The target is NrdH-redoxin from Bacillales.

Target sequence: MSSSKKIVLWSRKGCQACQELKAFLAEKGYSYENVDVEGRDYLRDILELKYGVRHVPVVEIGSHGIYEGITDSDFARIERLLSGSERSGGES

Starting nanobody binder, numbered sequentially along the chain: QVQLVESGGALVQPGGSLRLSCAASGFTSSHTATRWYRQAPGKEREWVAGINSKIGYIKYEDSVKGRFTISRDDARNTVYLQMNSLKPEDTAVYYCAKIELGFGYNFDFYWGQGTQVTVSS

Computed backbone of the complex, before any changes:
Amino acid sequence: MSSSKKIVLWSRKGCQACQELKAFLAEKGYSYENVDVEGRDYLRDILELKYGVRHVPVVEIGSHGIYEGITDSDFARIERLLSGSERSGGES
Amino acid sequence: QVQLVESGGALVQPGGSLRLSCAASGFTSSHTATRWYRQAPGKEREWVAGINSKIGYIKYEDSVKGRFTISRDDARNTVYLQMNSLKPEDTAVYYCAKIELGFGYNFDFYWGQGTQVTVSS
């Protein structure tokens, strides 16, 4: 079920690509946890440790043991990962 | 049961070389990072070098760049720190740490017991 996949969005204030991702997720009805890296270098250190980047946005999709990190704002890939598991009749 | 075992620490003359090993067992995650730290007498433990096992990303603290090289042997679940051009200032207990990098910012740190490196003239 799509409810077993969760979304974490790493973002900052003043990031146009971050705002576009938030708008996309909201329009499609997906809930996500926002991790705001503004003024928190330790969070950027975590991104660097995990993905070798310090920039945002970064979208993580999955669960504790199995997840994908998307660091390049690939909306098509994000949508495929999220929408491919939803087959409920009439819901959006 | 997770274990990290450092080895390779020794007494060496200035200008010499050592290779430290951090052998890991009991880890199940494929997305991990290994970091080397060191602690000299009377000083705080400091980060030295790190490697992310999944993506191969490597980073060094400025004072060791060009002298130290981190590498890995996936078949042996071991990370190495090759230390060249050693200086008395490199004298410390060297620790490896392994980090399981979970979804979001969920992660667990595991520490080894340390290995002593002494560089004396």

Every structure, and every gain, loss or tie in binding, is computed rather than measured.

Is the His31→Gln/Gly104→Ser mutant predicted to bind worse than the starting sequence? In the binder, His31 in CDR1 hydrogen-bonds to the target's Tyr67 and Lys50 backbone, while the backbone of Gly104 in CDR3 bonds to target Lys50 and Glu60.

Result: Yes, worse, so the start remains the parent sequence. Ser104 keeps the backbone bonds and touches target Val8, but Gln31 holds only Tyr67. The lost link to Lys50 or the loss of glycine's flexibility could be responsible.

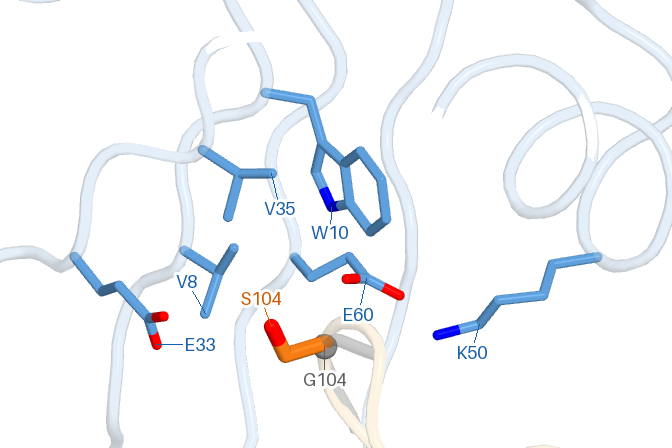
Gly104→Ser near target Val8, Lys50 and Glu60, with the old side chain gray, the new one orange and target residues blue. These views use one predicted model apiece and draw its polar contacts as dashes; the discussion ignores those that don't recur across predictions.

Does Ile99→Val/Phe103→Val weaken or strengthen the predicted association? In CDR3, Ile99 only grazes target Leu49, whereas Phe103 lies against target Lys6 to Val8, Glu60 to Gly62 and Tyr67.

Result: It does neither, and the parent sequence stays. Val99 makes no lasting contact, and Val103 still reaches target Lys6, Val8 and Tyr67. A smaller hydrophobic group may suffice here, perhaps helped by new packing from binder Tyr105 and Phe107.

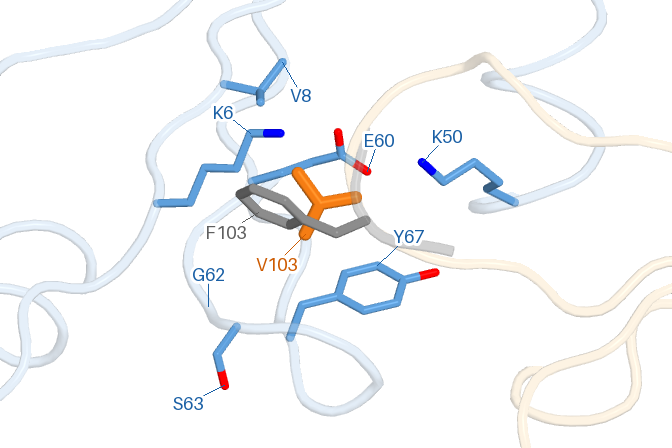
Phe103→Val beside target Lys6, Val8 and Tyr67.

How does His31→Asn/Leu101→Phe/Tyr105→Pro stack up against the parent sequence on predicted binding? His31 bridges target Lys50 and Tyr67. In CDR3, Leu101 rests on target Leu49 and Lys50, and Tyr105 meets target Trp10 and Val35 while hydrogen-bonding to Glu33.

Result: Ahead of it, and this mutant becomes the parent sequence. Asn31 bonds only to Tyr67, Phe101 keeps leucine's packing, and Pro105 covers Trp10 and Val35 without the Glu33 bond. Proline may stiffen the loop against this nonpolar patch, though this comparison cannot separate the three mutations.

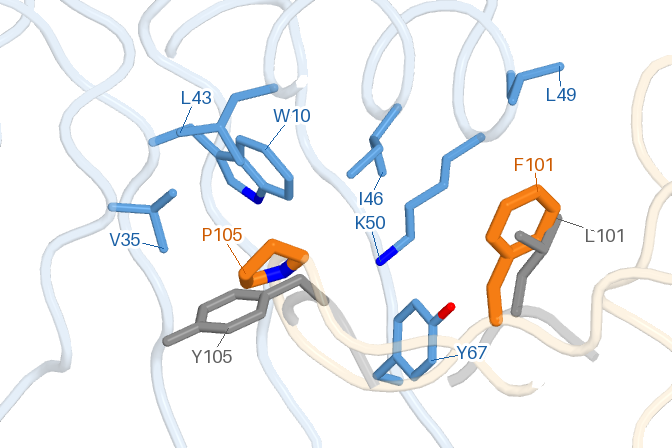
Tyr105→Pro and Leu101→Phe with target Trp10, Val35, Leu49 and Lys50.

Is Asn52→Lys/Gly104→Phe/Phe107→Tyr expected to bind worse than the parent sequence? Asn52 in CDR2 hydrogen-bonds to the backbone of target Leu49, Gly104 bonds to target Lys50 and Glu60, and Phe107 in CDR3 leans on target Ile46.

Result: Yes, far worse, and it is dropped. The binder cannot be placed reliably on the target, so there are no new contacts to interpret. A bulky ring in place of glycine is one plausible cause.

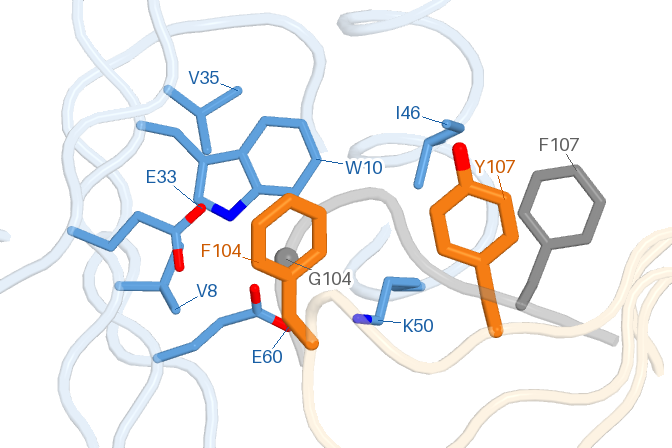
Gly104→Phe and Phe107→Tyr with target Trp10, Ile46, Lys50 and Glu60.

Does Lys54→Arg/Ile58→Thr loosen or tighten the modelled association? Both positions lie in CDR2, and neither has a persistent contact with the target.

Result: Neither, so the parent sequence is kept. Arg54 and Thr58 also stay clear of the target, which probably explains the tie.

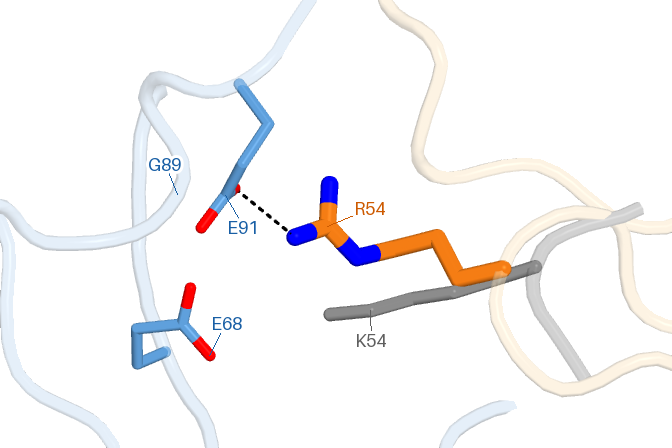
Lys54→Arg with target Glu68, Gly89 and Glu91.

Where does Phe103→Gln/Gly104→Tyr stand against the parent sequence on computed binding? Phe103 here touches target Lys6, Val8, Gly62 and Tyr67, and Gly104 makes its backbone bonds to target Lys50 and Glu60.

Result: Far behind it, and it is set aside. Gln103 stays on much the same patch, but Tyr104 gives up both backbone bonds and settles on target Trp10, Val35 and Leu43. Binder Pro105 loses Trp10 and Val35, suggesting that the new ring displaces its neighbor.

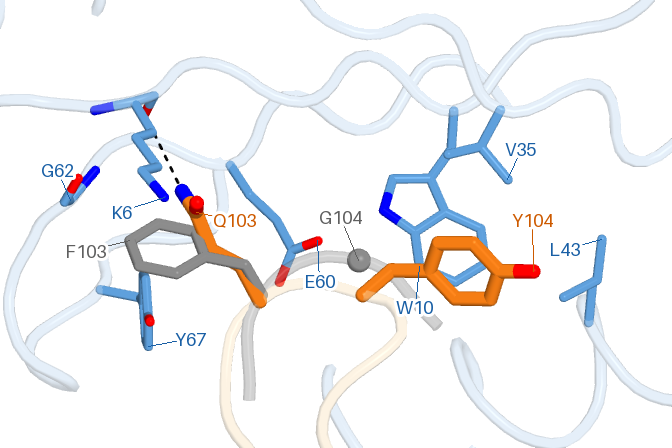
Phe103→Gln and Gly104→Tyr with target Lys6, Trp10, Val35 and Leu43.

Is Asn31→His/Phe101→Leu a worse predicted binder than the parent sequence? Asn31 has just its hydrogen bond to target Tyr67, and Phe101 sits on target Leu49 and Lys50.

Result: No, it is better, and it becomes the parent sequence. His31 adds a bond to the target's Lys50 backbone and packs against Lys50, Tyr51 and Tyr67, likely because its ring offers both polar atoms and a flat face. Leu101 regains a backbone bond to target Tyr67. This mutant differs from the start only by Tyr105→Pro, so the two successive gains also show that the proline is favorable by itself.

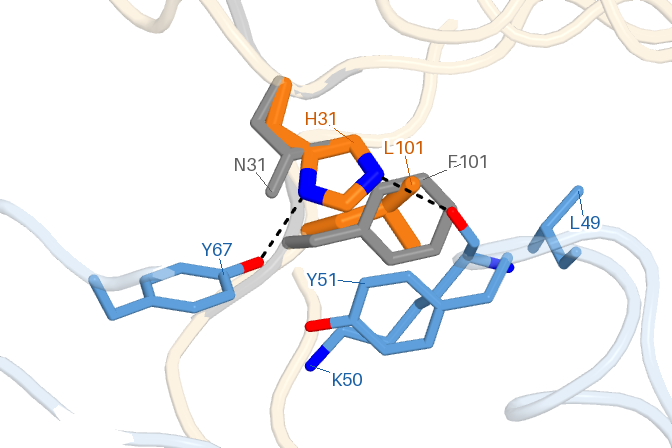
Phe101→Leu and Asn31→His with target Leu49, Lys50, Tyr51 and Tyr67.

Does Arg35→Pro/Asn52→Met weaken or strengthen the computed association? Arg35, at the end of CDR1, brushes target Leu49, and Asn52 hydrogen-bonds to the backbone of target Leu49 and Lys50.

Result: It weakens it greatly and is not kept. Pro35 makes no stable contact, Met52 offers packing in place of hydrogen bonds, and binder His31 loses target Lys50. Methionine lacks the amide that suits the exposed backbone at this helix end, and proline may distort the nanobody's own strand.

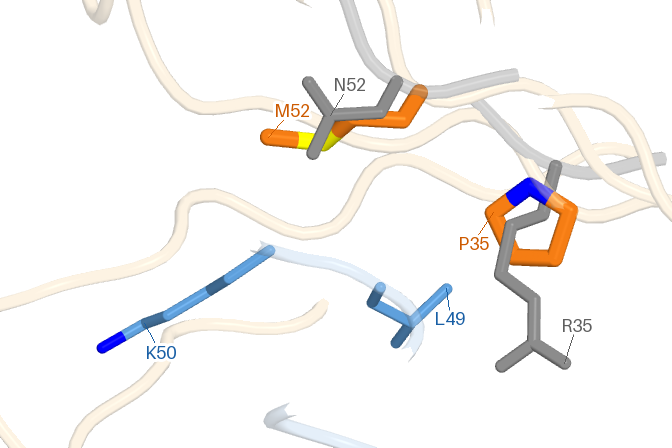
Asn52→Met and Arg35→Pro with target Leu49 and Lys50.

How does Asn52→Asp/Phe103→Gly compare with the parent sequence on predicted binding? Asn52 bonds to the target backbone at Leu49 and Lys50, while Phe103 covers the patch around target Val8, Ile61 and Tyr67.

Result: It falls far behind and is discarded. The binder shifts, both new residues merely skim the target, and binder His31 loses target Lys50 and Tyr51. Aspartate's side chain cannot donate hydrogen bonds to backbone carbonyls, and glycine has no side chain to bury, so both may contribute.

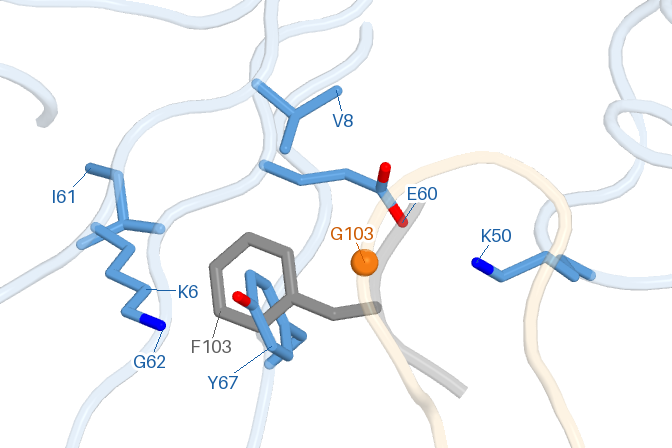
Phe103→Gly with target Lys6, Val8, Ile61 and Tyr67.

Is Phe103→Ser/Gly104→Val modelled as binding worse than the parent sequence? Phe103 supplies packing around target Val8 and Tyr67, and Gly104 supplies backbone bonds to target Lys50 and Glu60.

Result: Yes, worse, and the parent sequence stands. Ser103 and Val104 make only glancing contacts, and the binder moves. Its Arg35 gains a salt bridge to target Asp45, apparently too little to replace the loop's hold.

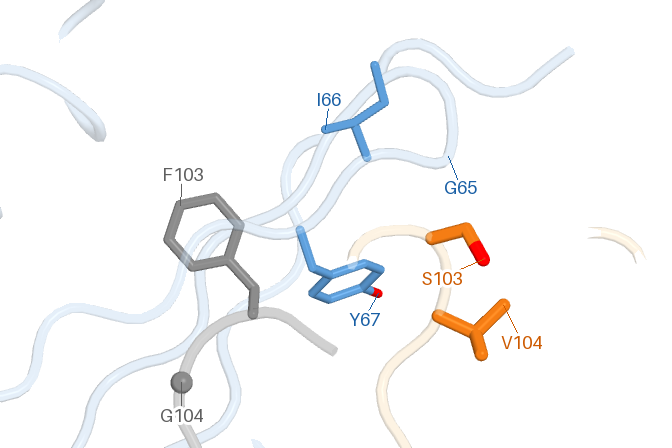
Phe103→Ser and Gly104→Val near target Gly65, Ile66 and Tyr67, with the old binder laid onto the new pose.

Does Leu101→Phe/Asn106→Asp lower or raise the predicted affinity? Leu101 rests on target Leu49 and Lys50 and bonds through its backbone to target Tyr67. Asn106, also in CDR3, has no regular partner on the target.

Result: It does neither and is not carried forward. Phe101 keeps the packing without the Tyr67 bond, and Asp106 stays out of contact. Position 101 seems able to accommodate a larger hydrophobic group.

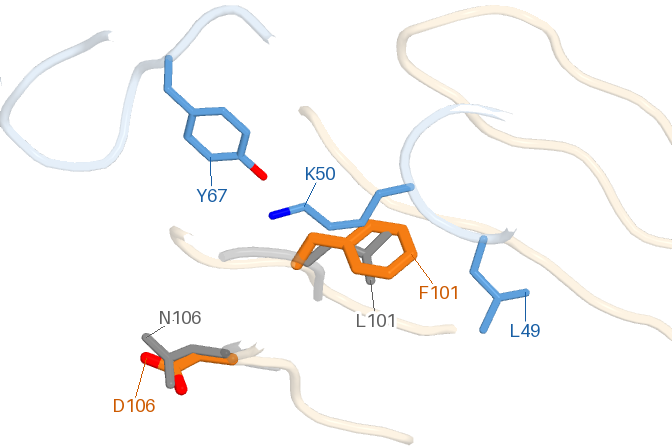
Leu101→Phe and Asn106→Asp with target Leu49, Lys50 and Tyr67.

How does Gly102→Pro/Phe103→Tyr fare against the parent sequence on modelled binding? The backbone of Gly102 in CDR3 bonds to target Lys50 and Tyr67, and Phe103 touches target Lys6, Val8, Glu60 to Gly62 and Tyr67.

Result: Behind it, so nothing changes. Pro102 keeps only the Lys50 bond, and Tyr103 loses Ile61 and Gly62. Proline's missing backbone NH may account for the lost bond, and the added hydroxyl may seat the ring less well.

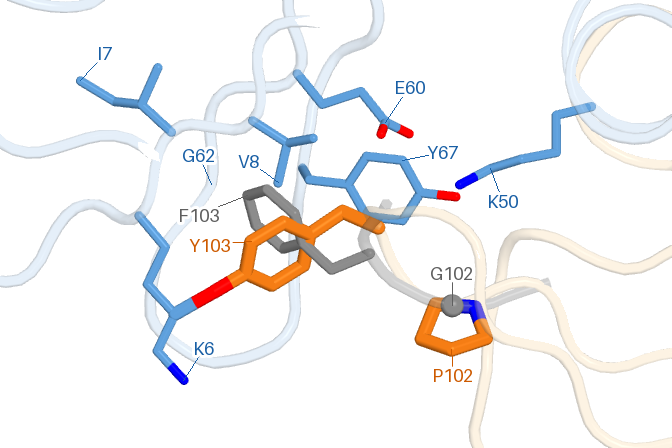
Phe103→Tyr and Gly102→Pro with target Val8, Lys50, Glu60 and Tyr67.

Is Lys54→Arg/Leu101→Ala predicted to bind worse than the parent sequence? Lys54 scarcely reaches target Tyr67, while Leu101 engages target Leu49, Lys50 and Tyr67.

Result: Yes, far worse, and it is dropped. Arg54 has no lasting contact and Ala101 touches only Lys50. Binder His31 and Tyr57 also lose their hydrogen bonds to target Tyr67 and Glu48, respectively. Since Lys54→Arg is part of an earlier neutral pair, the missing leucine bulk is the likelier cause.

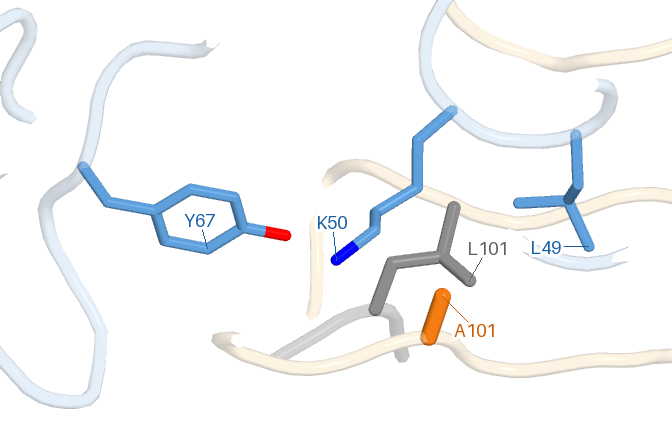
Leu101→Ala with target Leu49, Lys50 and Tyr67.

Does Tyr57→Phe/Leu101→Ile/Phe103→Trp weaken or strengthen the expected association? Tyr57 in CDR2 lies on target Glu48 and Gly52 and hydrogen-bonds to Glu48. Leu101 contacts target Leu49, Lys50 and Tyr67, and Phe103 covers the patch around target Val8.

Result: It weakens it sharply, and the parent sequence stays. Trp103 preserves the ring's contacts, but Phe57 has no hydroxyl for Glu48, Ile101 reaches only Lys50, and binder His31 loses target Lys50 and Tyr51. Conservative swaps can apparently add up to a large loss, though their shares are unknown.

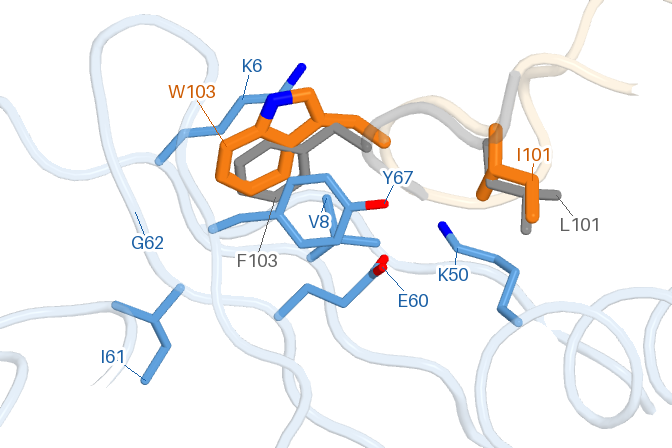
Phe103→Trp and Leu101→Ile with target Val8, Lys50, Glu60 and Tyr67.

How does His31→Asn/Ile58→Thr stack up against the parent sequence on computed binding? His31 nestles against target Lys50, Tyr51 and Tyr67, while Ile58 is off the interface.

Result: Far behind it, and it is not kept. Asn31 retains only the Tyr67 hydrogen bond, Thr58 stays out of contact, and binder Ile99 loses target Leu49. Ile58→Thr is tolerated in an earlier pair, which points to the loss of the histidine ring.

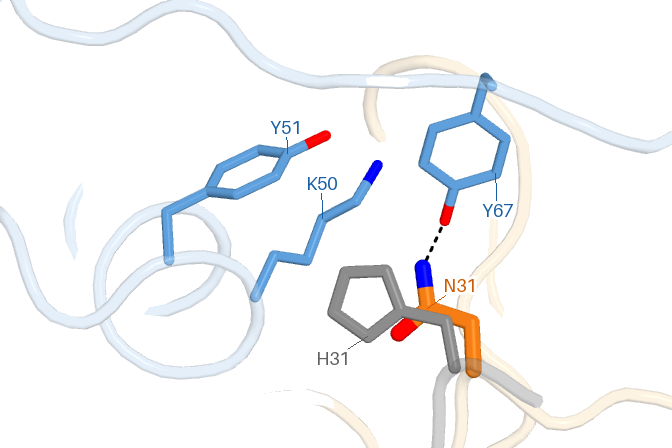
His31→Asn with target Lys50, Tyr51 and Tyr67.

Is Ser53→Pro/Gly102→Asp expected to bind worse than the parent sequence? Ser53 in CDR2 has no stable target contact, and Gly102 uses its backbone to bond to target Lys50 and Tyr67.

Result: No, it is better, and it becomes the parent sequence. Asp102 keeps the Lys50 bond and trades Tyr67 for hydrogen bonds to the target's His64 and Gly65 backbone. Binder Arg35 gains a salt bridge to target Asp45, although binder His31 and Asn52 lose their bonds to the Lys50 backbone. The carboxylate plausibly suits the donors in this target loop, but Pro53, though out of contact, may also help by stiffening CDR2.

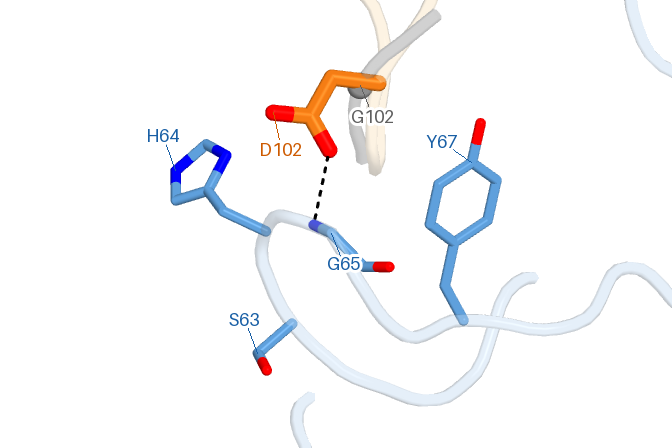
Gly102→Asp with target Ser63, His64, Gly65 and Tyr67.

Does Leu101→Asp/Gly104→Gln loosen or tighten the predicted association? Leu101 now lies against target Ile46, Leu49 and Lys50, and Gly104 still bonds to target Lys50 and Glu60.

Result: It loosens it greatly and is discarded. Neither new residue holds a contact, and binder Asp102 stops packing against target His64. A charge probably fits poorly on the nonpolar helix face, and glutamine may not fit where glycine does.

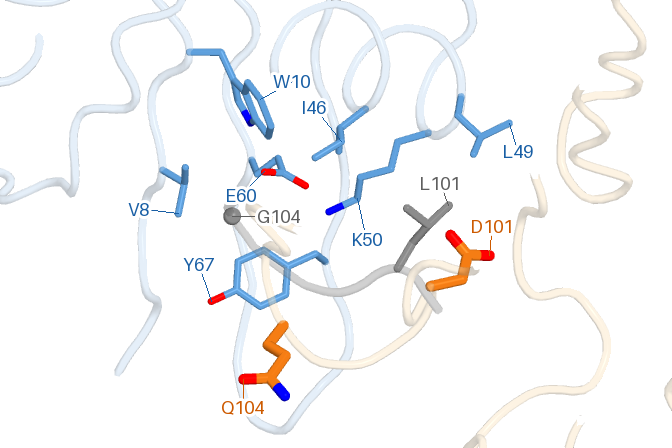
Leu101→Asp and Gly104→Gln with target Ile46, Leu49, Lys50 and Glu60.

Where does Phe103→Tyr/Gly104→Glu stand against the parent sequence on modelled binding? Phe103 spans target Lys6 to Val8, Glu60 to Ser63 and Tyr67, and Gly104 bonds to target Lys50 and Glu60.

Result: Behind it, and the parent sequence is retained. The binder shifts, leaving both new residues against target Gly65 alone. Crowding at position 104 or repulsion from target Glu60 could drive the move, and the tyrosine may contribute.

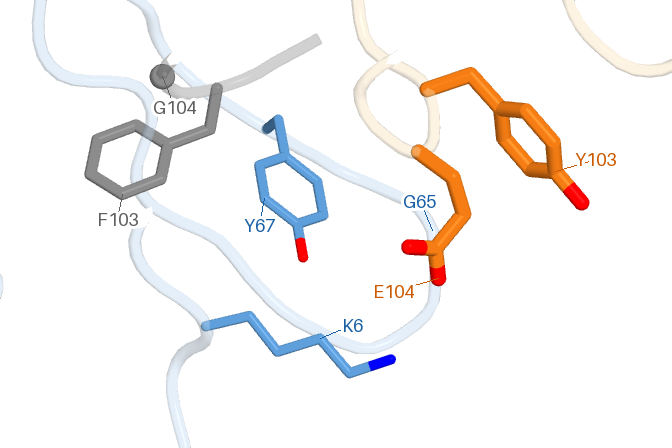
Phe103→Tyr and Gly104→Glu near target Lys6, Gly65 and Tyr67, with the old binder laid onto the new pose.

The best design overall carries Ser53→Pro/Gly102→Asp/Tyr105→Pro. It is predicted to bind far better than the start, with a confidently modelled interface.

Final sequence: QVQLVESGGALVQPGGSLRLSCAASGFTSSHTATRWYRQAPGKEREWVAGINPKIGYIKYEDSVKGRFTISRDDARNTVYLQMNSLKPEDTAVYYCAKIELDFGPNFDFYWGQGTQVTVSS

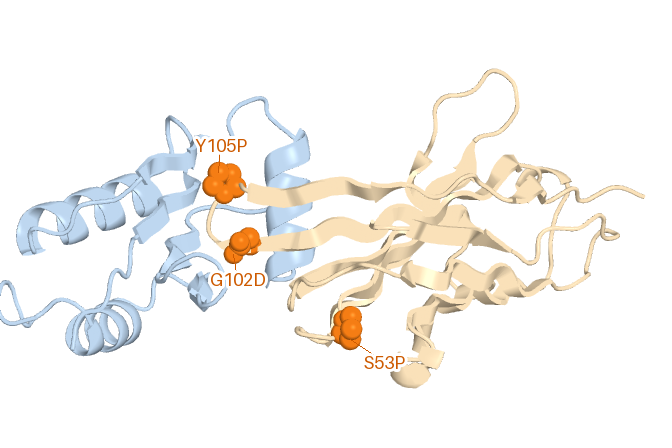
The whole final complex, with the target pale blue, the binder pale orange and side chains that differ from the start as orange spheres.

Against this target, the predictions favor a binder whose CDR3 carries much of the interface. Position 101 prefers a sizeable hydrophobic side chain for target Ile46, Leu49 and Lys50, with leucine working well and phenylalanine tolerated. Aspartate at 102, tested only together with Pro53, reaches target His64 and Gly65. Phenylalanine at 103 covers the strands around target Val8 and Tyr67, although a mutant with valine there holds level. Glycine at 104 lets the backbone meet target Lys50 and Glu60, and proline at 105 outperforms tyrosine against target Trp10 and Val35.

Around that loop, the predictions favor binder His31 beside target Lys50 and Tyr67, and a hydrogen-bond donor, Asn52, at the end of the target helix. In the final model, binder Tyr57 and Lys59 pair with target Glu48, and binder Arg35 with target Asp45.

The predictions disfavor a small or charged residue at binder position 101, the loss of the ring at 31, and replacement of Asn52 or Gly104. Every mutant that replaces either of those last two ranks lower, though each also carries another mutation.